# Nanobody substitutions against a phage VRR-NUC domain protein

The target is a VRR-NUC domain-containing protein from an uncultured Caudovirales phage.

Target sequence: MHQFIHVRVPVGKRLPMTVSEKIFQDQVIKVARMQQWLVFHASPSSPRPGVWRSDGNGFPDLVLVSTSVPSRGVIFCELKTAEGKLSAEQEKYARCLINAGIEYHLWRPRDLDAIAARLGRQAKIQ

Starting nanobody binder, numbered sequentially along the chain: QVQLQESGGGLVQAGGSLRLSCAASGNTFSLNTMGWYRQAPGKEREFVAAILPSGTPLYADSVKGRFTISRDNAKNTVYLQMNSLKPEDTAVYYCASNAGKYWGQGTQVTVSS

A model of the two together, with the target as the first chain:
């Protein structure tokens, strides 16, 4: 008798986002939307119980796509608290994105002024 | 337009150290991701290290723990400190700006066994 095997992919080891990290993320998303970026918010590191995930470990928190100023392009960014560090998988994505010529940032709350400048409609073309 | 000039290459014995420098022209240096790539004869160019505008460094697995990238925005200069060099590190090293949009002419690094 032939048996069909279901392979379940375990949820990755991403830690839950802290309250201060979530507040920072919400601030970045709000600025991006106000400045006419489409925002793709990657899945949270702590999915609800019972949900199976296939991939996404280490993928950056946000992808920002400019709508009204095409020269601003596309940004992949990771959001961390002041002391937060990239995981090994997050670092691999960062290296590969940079090597592929894609704009990538690691942003922290202290970077809010630079974030607002980069996301503004007057941002300089890179 | 950005001009990049590498320096600091040379011949060194395995286990030795070299420090590469890259001077950039222009007034947008502090906004750019800066990086080092290398190419051995007959091989594809490969990523070595990058440093984000924030100062956060990133490394290829093959150099992690041995190489250190840094930047001095006041001097428009990026550095690559290379320690514990191995023969397989032999290559032309290129400074790059803006994810490879601008390249220097390269500096030869040769590590003898």
């Amino acid at each position: 008798m032939h048996q069909f095997i279901h392979v379940r992919v375990p949820v990755g080891k991403r830690l839950p986002m802290t309250v201060s990290e979530k507040i920072f993320q919400d601030q970045v998303i709000k600025v991006a939307r106000m400045q006419q970026w489409l925002v793709f918010h990657a899945s949270p590191s702590s999915p609800r119980p019972g949900v199976w995930r296939s991939d996404g470990n280490g993928f950056p928190d946000l992808v920002l796509v400019s709508t009204s100023v095409p020269s601003r392009g596309v940004i992949f960014c990771e959001l961390k608290t002041a002391e937060g560090k990239l995981s090994a998988e997050q670092e691999k994505y960062a290296r590969c994105l940079i090597n592929a010529g894609i704009e990538y940032h690691l942003w922290r709350p202290r970077d809010l002024d630079a974030i607002a400048a980069r996301l503004g409609r007057q941002a300089k073309i890179q | 337009q950005v001009q990049l000039q590498e320096s600091g290459g040379g011949l060194v014995q395995a286990g030795g150290s070299l420090r590469l420098s890259c001077a950039a022209s222009g007034n947008t240096f502090s906004l750019n991701t800066m990086g080092w790539y290398r190419q051995a004869p007959g091989k594809e160019r490969e990523f070595v290290a990058a440093i984000l505008p924030s100062g956060t460094p990133l490394y290829a697995d093959s150099v992690k723990g041995r190489f250190t990238i840094s930047r001095d925005n006041a001097k428009n200069t990026v550095y690559l400190q290379m320690n514990s060099l191995k023969p397989e590190d032999t290559a032309v090293y290129y400074c790059a700006s803006n994810a490879g949009k601008y390249w220097g002419q390269g500096t030869q690094v040769t590590v003898s066994s």

All structures and outcomes here come from computation, and none reflects a measured affinity.

## Candidate 1: Lys101 to Gln

Here Lys101 to Gln, in the binder's CDR3, is examined. The starting design has no reliable docked position, so the lysine has no known partners. Binding is predicted to be diminished.

The glutamine variant cannot be placed with confidence either, leaving no contacts to explain the loss. The starting design remains the incumbent, the best design so far.

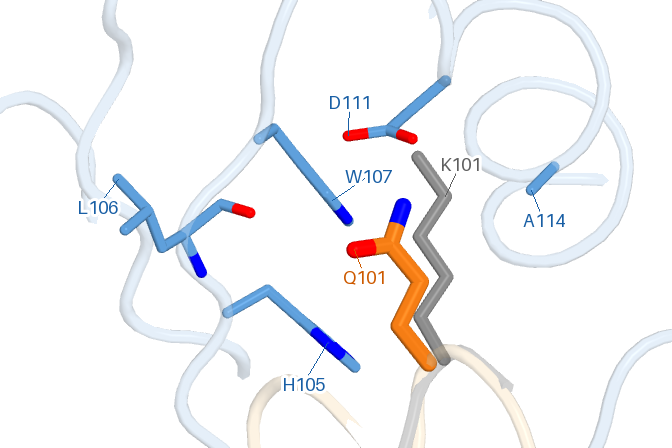
Lys101 to Gln near target His105, Leu106, Trp107, Asp111 and Ala114, with the old binder laid onto the new pose, the old side chain gray, the new one orange and target residues blue. The close-ups each come from a single predicted structure, whose polar contacts are dashed; the description keeps to bonds found in a majority of the models.

## Candidate 2: Leu58 to His

This candidate changes Leu58 to His in the binder's CDR2, where the leucine's contacts are also unknown. The predicted verdict is a loss.

The docking stays uncertain, so any cost of the more polar ring cannot be traced to a contact. Leucine is retained.

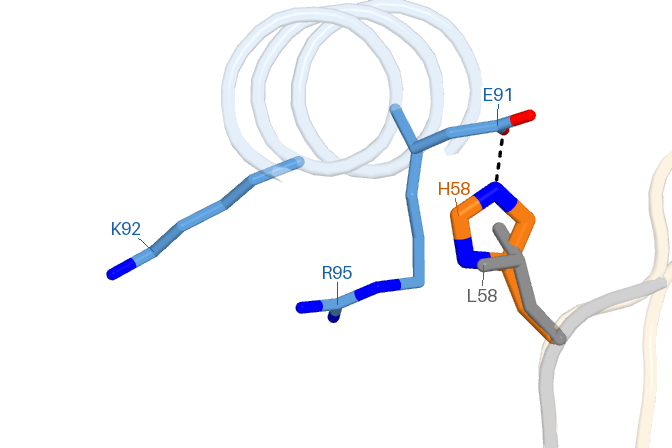
Leu58 to His near target Glu91, Lys92 and Arg95, with the old binder laid onto the new pose.

## Candidate 3: Leu58 to Asn

The same leucine, still without assigned partners, becomes asparagine. The substitution is predicted to destabilize the complex.

Again no dependable pose emerges. Two polar replacements have now fared worse, which tentatively suggests that this position prefers a hydrophobic side chain. The incumbent stands.

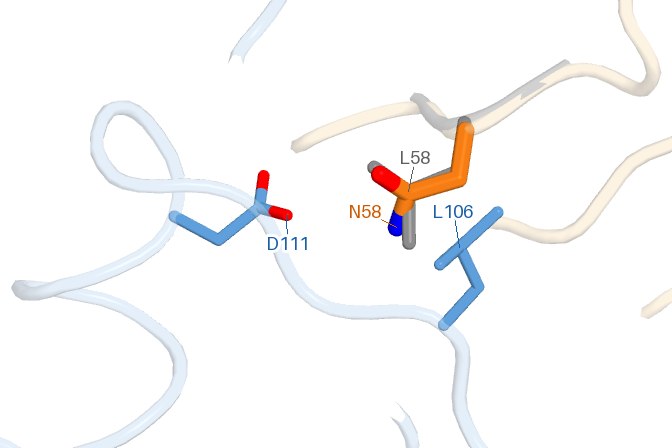
Leu58 to Asn near target Leu106 and Asp111, with the old binder laid onto the new pose.

## Candidate 4: Gly100 to Asn

Here Gly100 to Asn, in the binder's CDR3, is examined. No contacts can be assigned to the glycine. Binding is predicted to be enhanced.

A credible pose now appears. Binder Asn100 hydrogen-bonds to the backbone of target Ile98 and Asn99, near the end of a helix, and rests against target Gly101 in the following loop. Replacing glycine may help both by supplying a side chain to cover this spot and by restraining CDR3. The candidate becomes the incumbent.

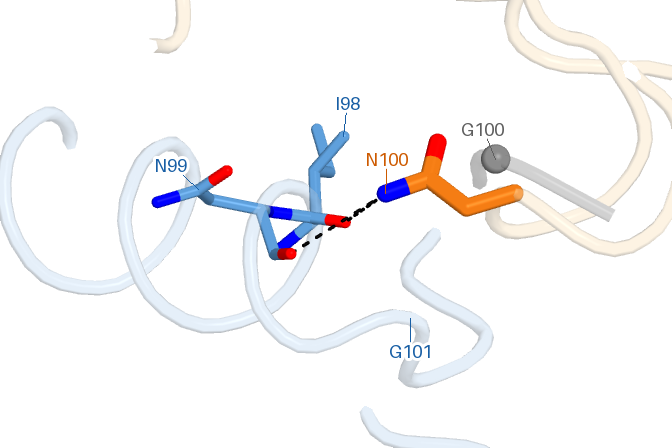
Gly100 to Asn with target Ile98, Asn99 and Gly101.

## Candidate 5: Lys101 to Phe

This candidate changes binder Lys101 to Phe. In the incumbent, the lysine hydrogen-bonds to the backbone of target Gln126. The predicted verdict is a loss.

The binder docks differently, with the ring against target His105, Trp107, Asp111, Ala114 and Ile115. Phenylalanine cannot donate the lysine's hydrogen bond and may draw the binder toward a less favorable site, although the changed pose makes the cause hard to isolate. Lysine stays.

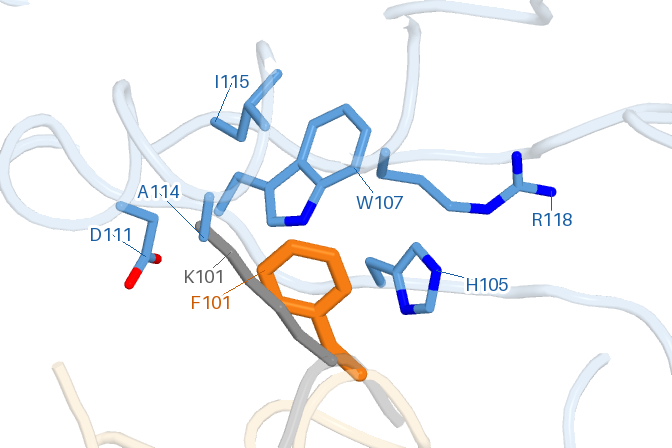
Lys101 to Phe near target His105, Trp107, Asp111, Ala114, Ile115 and Arg118, with the old binder laid onto the new pose.

## Candidate 6: Asn100 to Leu

Binder Asn100, which bonds to the backbone of target Ile98 and Asn99 and touches target Gly101, becomes leucine. The complex is predicted to be about as stable as before.

Leucine lies against target Asn99 and Gly101 without the hydrogen bonds. Those bonds therefore seem replaceable by packing, and the earlier gain may owe much to having a side chain here at all. The incumbent keeps asparagine.

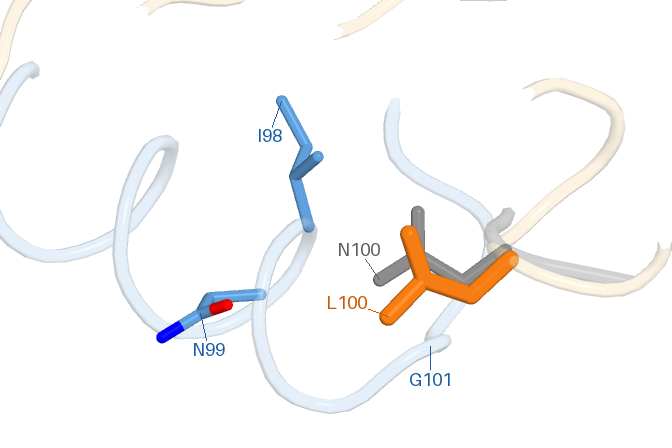
Asn100 to Leu with target Ile98, Asn99 and Gly101.

## Candidate 7: Thr33 to Asn

Here Thr33 to Asn, in the binder's CDR1, is examined. The threonine sits against target Ile98. Binding is predicted to be diminished.

The variant no longer docks convincingly. An amide is plausibly a poorer neighbor for isoleucine than threonine's methyl group, but without a reliable pose this cannot be checked. Threonine is retained.

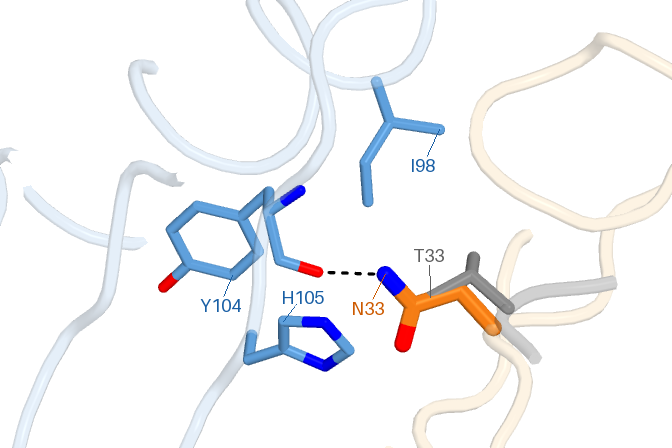
Thr33 to Asn with target Ile98, Tyr104 and His105.

## Candidate 8: Leu58 to Phe

This candidate changes binder Leu58 to Phe. The leucine now has identifiable partners, Glu91 and Ala94 on a target helix. The predicted verdict is a gain.

The ring keeps both and extends to target Leu86, Arg95 and Ile98. Target Arg95 also gains a salt bridge with binder Asp61 and a hydrogen bond with the backbone of binder Tyr59. Meanwhile, target Ile98 loses its contacts with binder Thr33 and Ala50 and its hydrogen bond with binder Asn100. The larger hydrophobic side chain probably covers this patch well enough to outweigh those losses. Phe58 is carried forward.

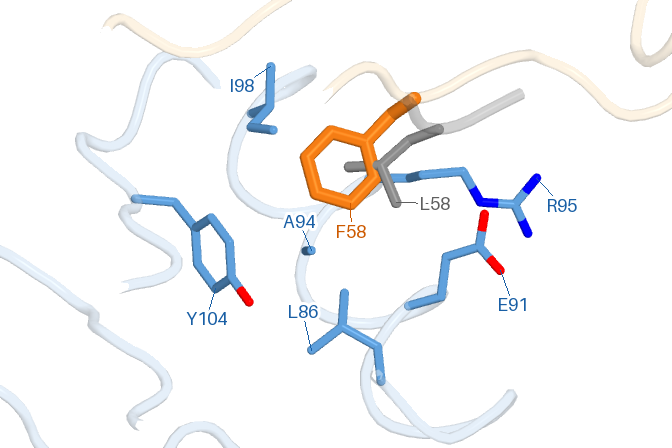
Leu58 to Phe with target Leu86, Glu91, Ala94, Arg95, Ile98 and Tyr104.

## Candidate 9: Asn98 to Gly

Binder Asn98, a CDR3 residue that only grazes target Gly101 and Gln126, becomes glycine. The substitution is predicted to stabilize the complex.

Glycine merely brushes target Gln126, and the larger changes lie elsewhere. Binder Ala50 and Asn100 recover their interactions with target Ile98, and binder Phe58 reaches target Tyr104, though the backbone bond from binder Tyr59 disappears. Removing a little-used side chain may let the loop and its neighbors settle more closely. This becomes the incumbent.

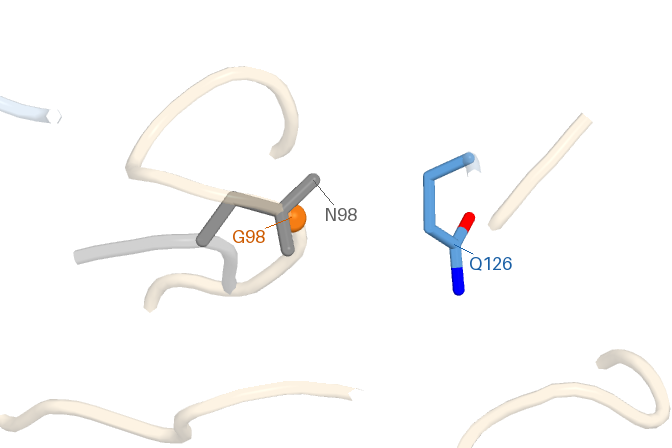
Asn98 to Gly with target Gln126.

## Candidate 10: Ala99 to Asn

Here Ala99 to Asn, in the binder's CDR3, is examined. The alanine lies against target Gly101. Binding is predicted to be enhanced.

The asparagine keeps that contact and adds target Glu103, while binder Tyr102 loses touch with target Gln126. The benefit probably comes from a longer side chain covering more of the target loop, with a polarity that suits the glutamate. The substitution is kept.

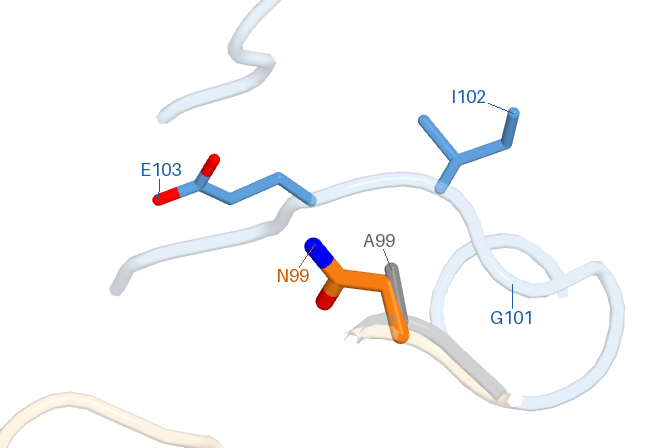
Ala99 to Asn with target Gly101, Ile102 and Glu103.

## Candidate 11: Ser54 to Asn

This candidate changes Ser54 to Asn in the binder's CDR2. The serine makes only glancing contact with target Leu106 and Asp111. The predicted verdict is a gain.

Asparagine hydrogen-bonds to the backbone of Leu106, in a target strand, and both bonds to and presses against target Asp111. Its amide apparently reaches polar partners for which serine is too short. Asn54 joins the incumbent.

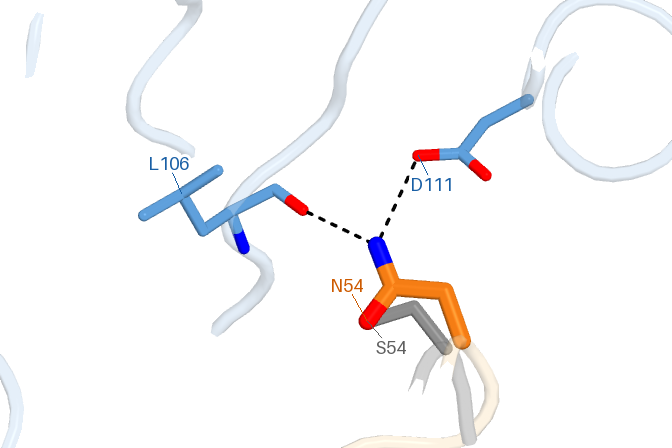
Ser54 to Asn with target Leu106 and Asp111.

## Candidate 12: Thr56 to Ile

Binder Thr56, a CDR2 residue just within reach of target Leu106, becomes isoleucine. The substitution is predicted to leave the complex essentially unchanged in stability.

Isoleucine does make fuller contact with the leucine. That hydrophobic pairing brings no clear benefit, perhaps because it lies at the rim of the interface. Threonine stays.

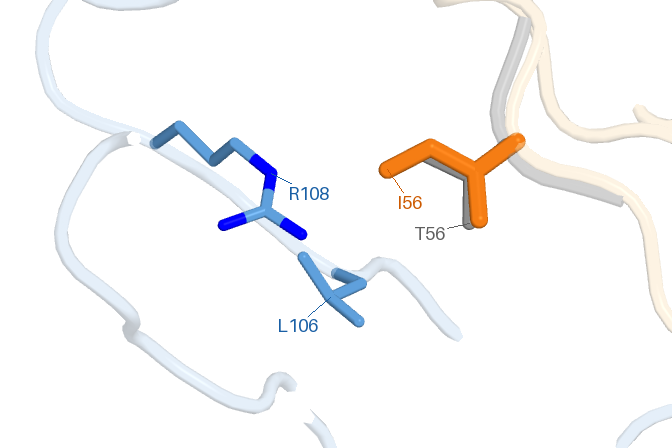
Thr56 to Ile with target Leu106 and Arg108.

## Candidate 13: Ala50 to Tyr

Here Ala50 to Tyr, in the binder's CDR2, is examined. The alanine's methyl group meets target Ile98. Binding is predicted to be greatly diminished.

Tyrosine touches target Ile98 and Asn99 and hydrogen-bonds to both the backbone and side chain of the latter. Binder Tyr37 also gains a bond to target Asn99. However, binder Tyr37 and Phe47 no longer pack against that residue, and binder Asn100 loses its bond to target Ile98. The bulky ring probably wedges apart a close fit, at a cost the new hydrogen bonds cannot repay. Alanine is retained.

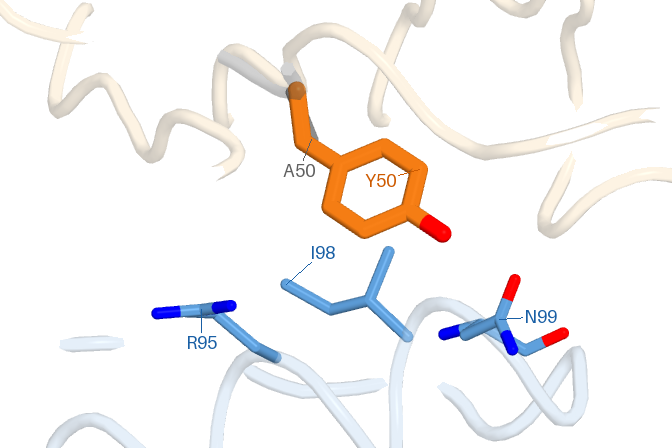
Ala50 to Tyr with target Arg95, Ile98 and Asn99.

## Candidate 14: Thr56 to Val

This candidate changes binder Thr56, with its marginal contact to target Leu106, to valine. The predicted verdict is neutral.

Valine has nearly the same shape and likewise only skims the leucine. Neither the threonine hydroxyl nor added hydrophobicity seems to matter much here. The incumbent stands.

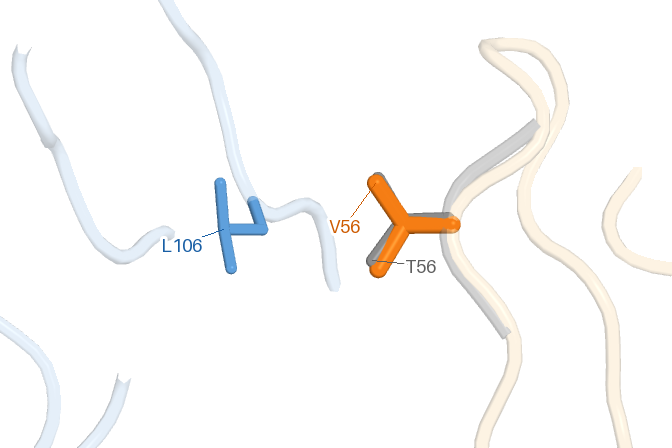
Thr56 to Val with target Leu106.

## Candidate 15: Phe58 to Trp

Binder Phe58, which covers target Leu86, Glu91, Ala94, Arg95, Ile98 and Tyr104, becomes tryptophan. The substitution is predicted to destabilize the complex.

The indole reaches target Leu106 but gives up Arg95. Salt bridges from binder Asp61 to target Arg95 and from binder Lys64 to target Glu91 are lost, as is the contact between binder Ala50 and target Ile98. Tryptophan probably exceeds the available space and shifts the binder away from the helix. Phenylalanine stays.

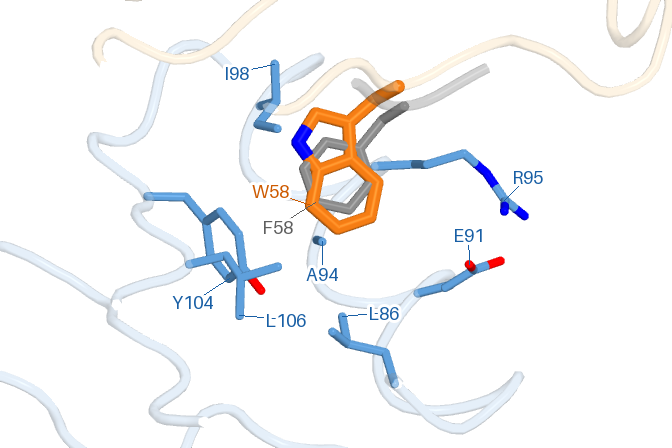
Phe58 to Trp with target Leu86, Glu91, Ala94, Arg95, Ile98, Tyr104 and Leu106.

## Candidate 16: Tyr59 to Arg

Here Tyr59 to Arg, in the binder's CDR2, is examined. The tyrosine has only a faint contact with target Arg95. Binding is predicted to be largely unaffected.

The new arginine is similarly peripheral. Its side chain probably lies too far from the target for its charge to matter. Tyrosine is retained.

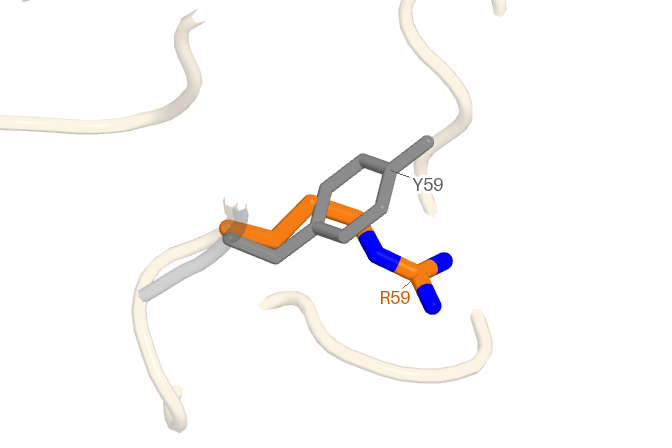
Tyr59 to Arg, with no target residue close enough to be drawn.

## Candidate 17: Asn99 to Gly

This candidate changes binder Asn99, which rests on target Gly101 and Glu103, to glycine. The predicted verdict is a large loss.

Glycine gives up both contacts and only grazes target Ile98. Binder Tyr37 trades its packing against target Asn99 for a hydrogen bond, and binder Ala50 and Asn100 lose their hold on target Ile98. With asparagine outperforming alanine and glycine faring so poorly, a side chain here appears to anchor CDR3 and support neighboring contacts. Asparagine stays.

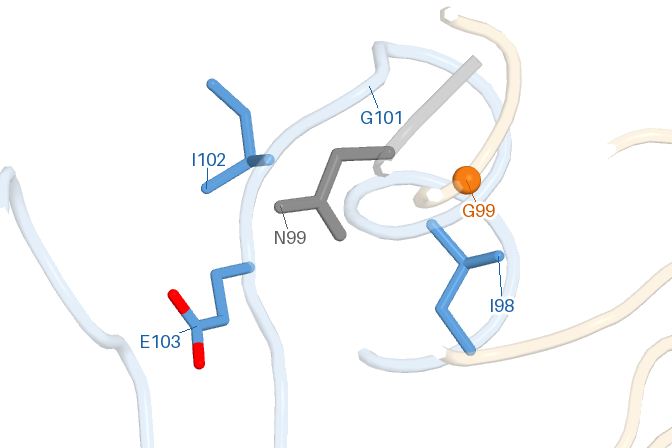
Asn99 to Gly with target Ile98, Gly101, Ile102 and Glu103.

## The resulting design

The best design is candidate 11, which carries Ser54 to Asn, Leu58 to Phe, Asn98 to Gly, Ala99 to Asn and Gly100 to Asn. It is predicted to bind far better than the starting design, with a confidently modelled interface.

Final sequence: QVQLQESGGGLVQAGGSLRLSCAASGNTFSLNTMGWYRQAPGKEREFVAAILPNGTPFYADSVKGRFTISRDNAKNTVYLQMNSLKPEDTAVYYCASGNNKYWGQGTQVTVSS

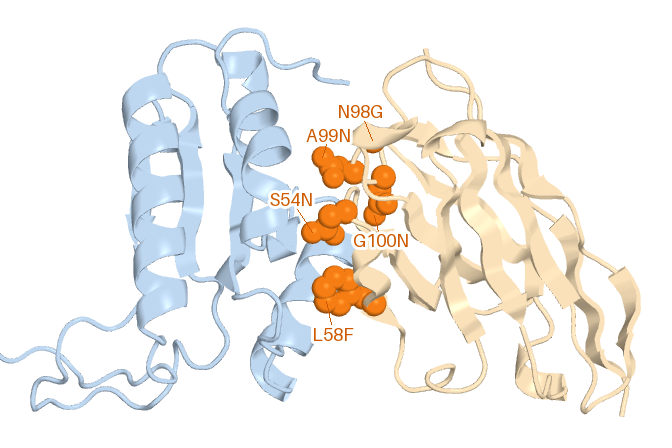
The whole final complex, with the target pale blue, the binder pale orange and side chains that differ from the start shown as orange spheres.

## What this target wants from a binder

The predictions favor a close fit along the target helix spanning Glu91 to Asn99. At binder position 58, phenylalanine covers the helix and nearby target Leu86 and Tyr104 better than leucine, whereas tryptophan seems too large. A small Ala50 fits against target Ile98, with binder Tyr37 and Phe47 packed against target Asn99. Binder Asp61 and Lys64 complement the charges of target Arg95 and Glu91.

Along the target loop at Gly101, the favored CDR3 has glycine at position 98, asparagine at 99, and asparagine or leucine at 100. At the target strand, binder Leu52 and Pro53 provide packing, and position 54 benefits from an amide that reaches the backbone of target Leu106 and the side chain of Asp111. Binder Thr28, Leu31 and Asn32 touch the target's tail but remain untested, while positions 56 and 59 are indifferent to the substitutions tried.

The predictions disfavor a bulky ring at binder position 50, glycine at 99 or 100, asparagine at 33 and phenylalanine at 101. With less structural evidence, they also disfavor glutamine at 101 and histidine or asparagine at 58. Overall, they favor new contacts that preserve the packing and salt bridges around the target helix.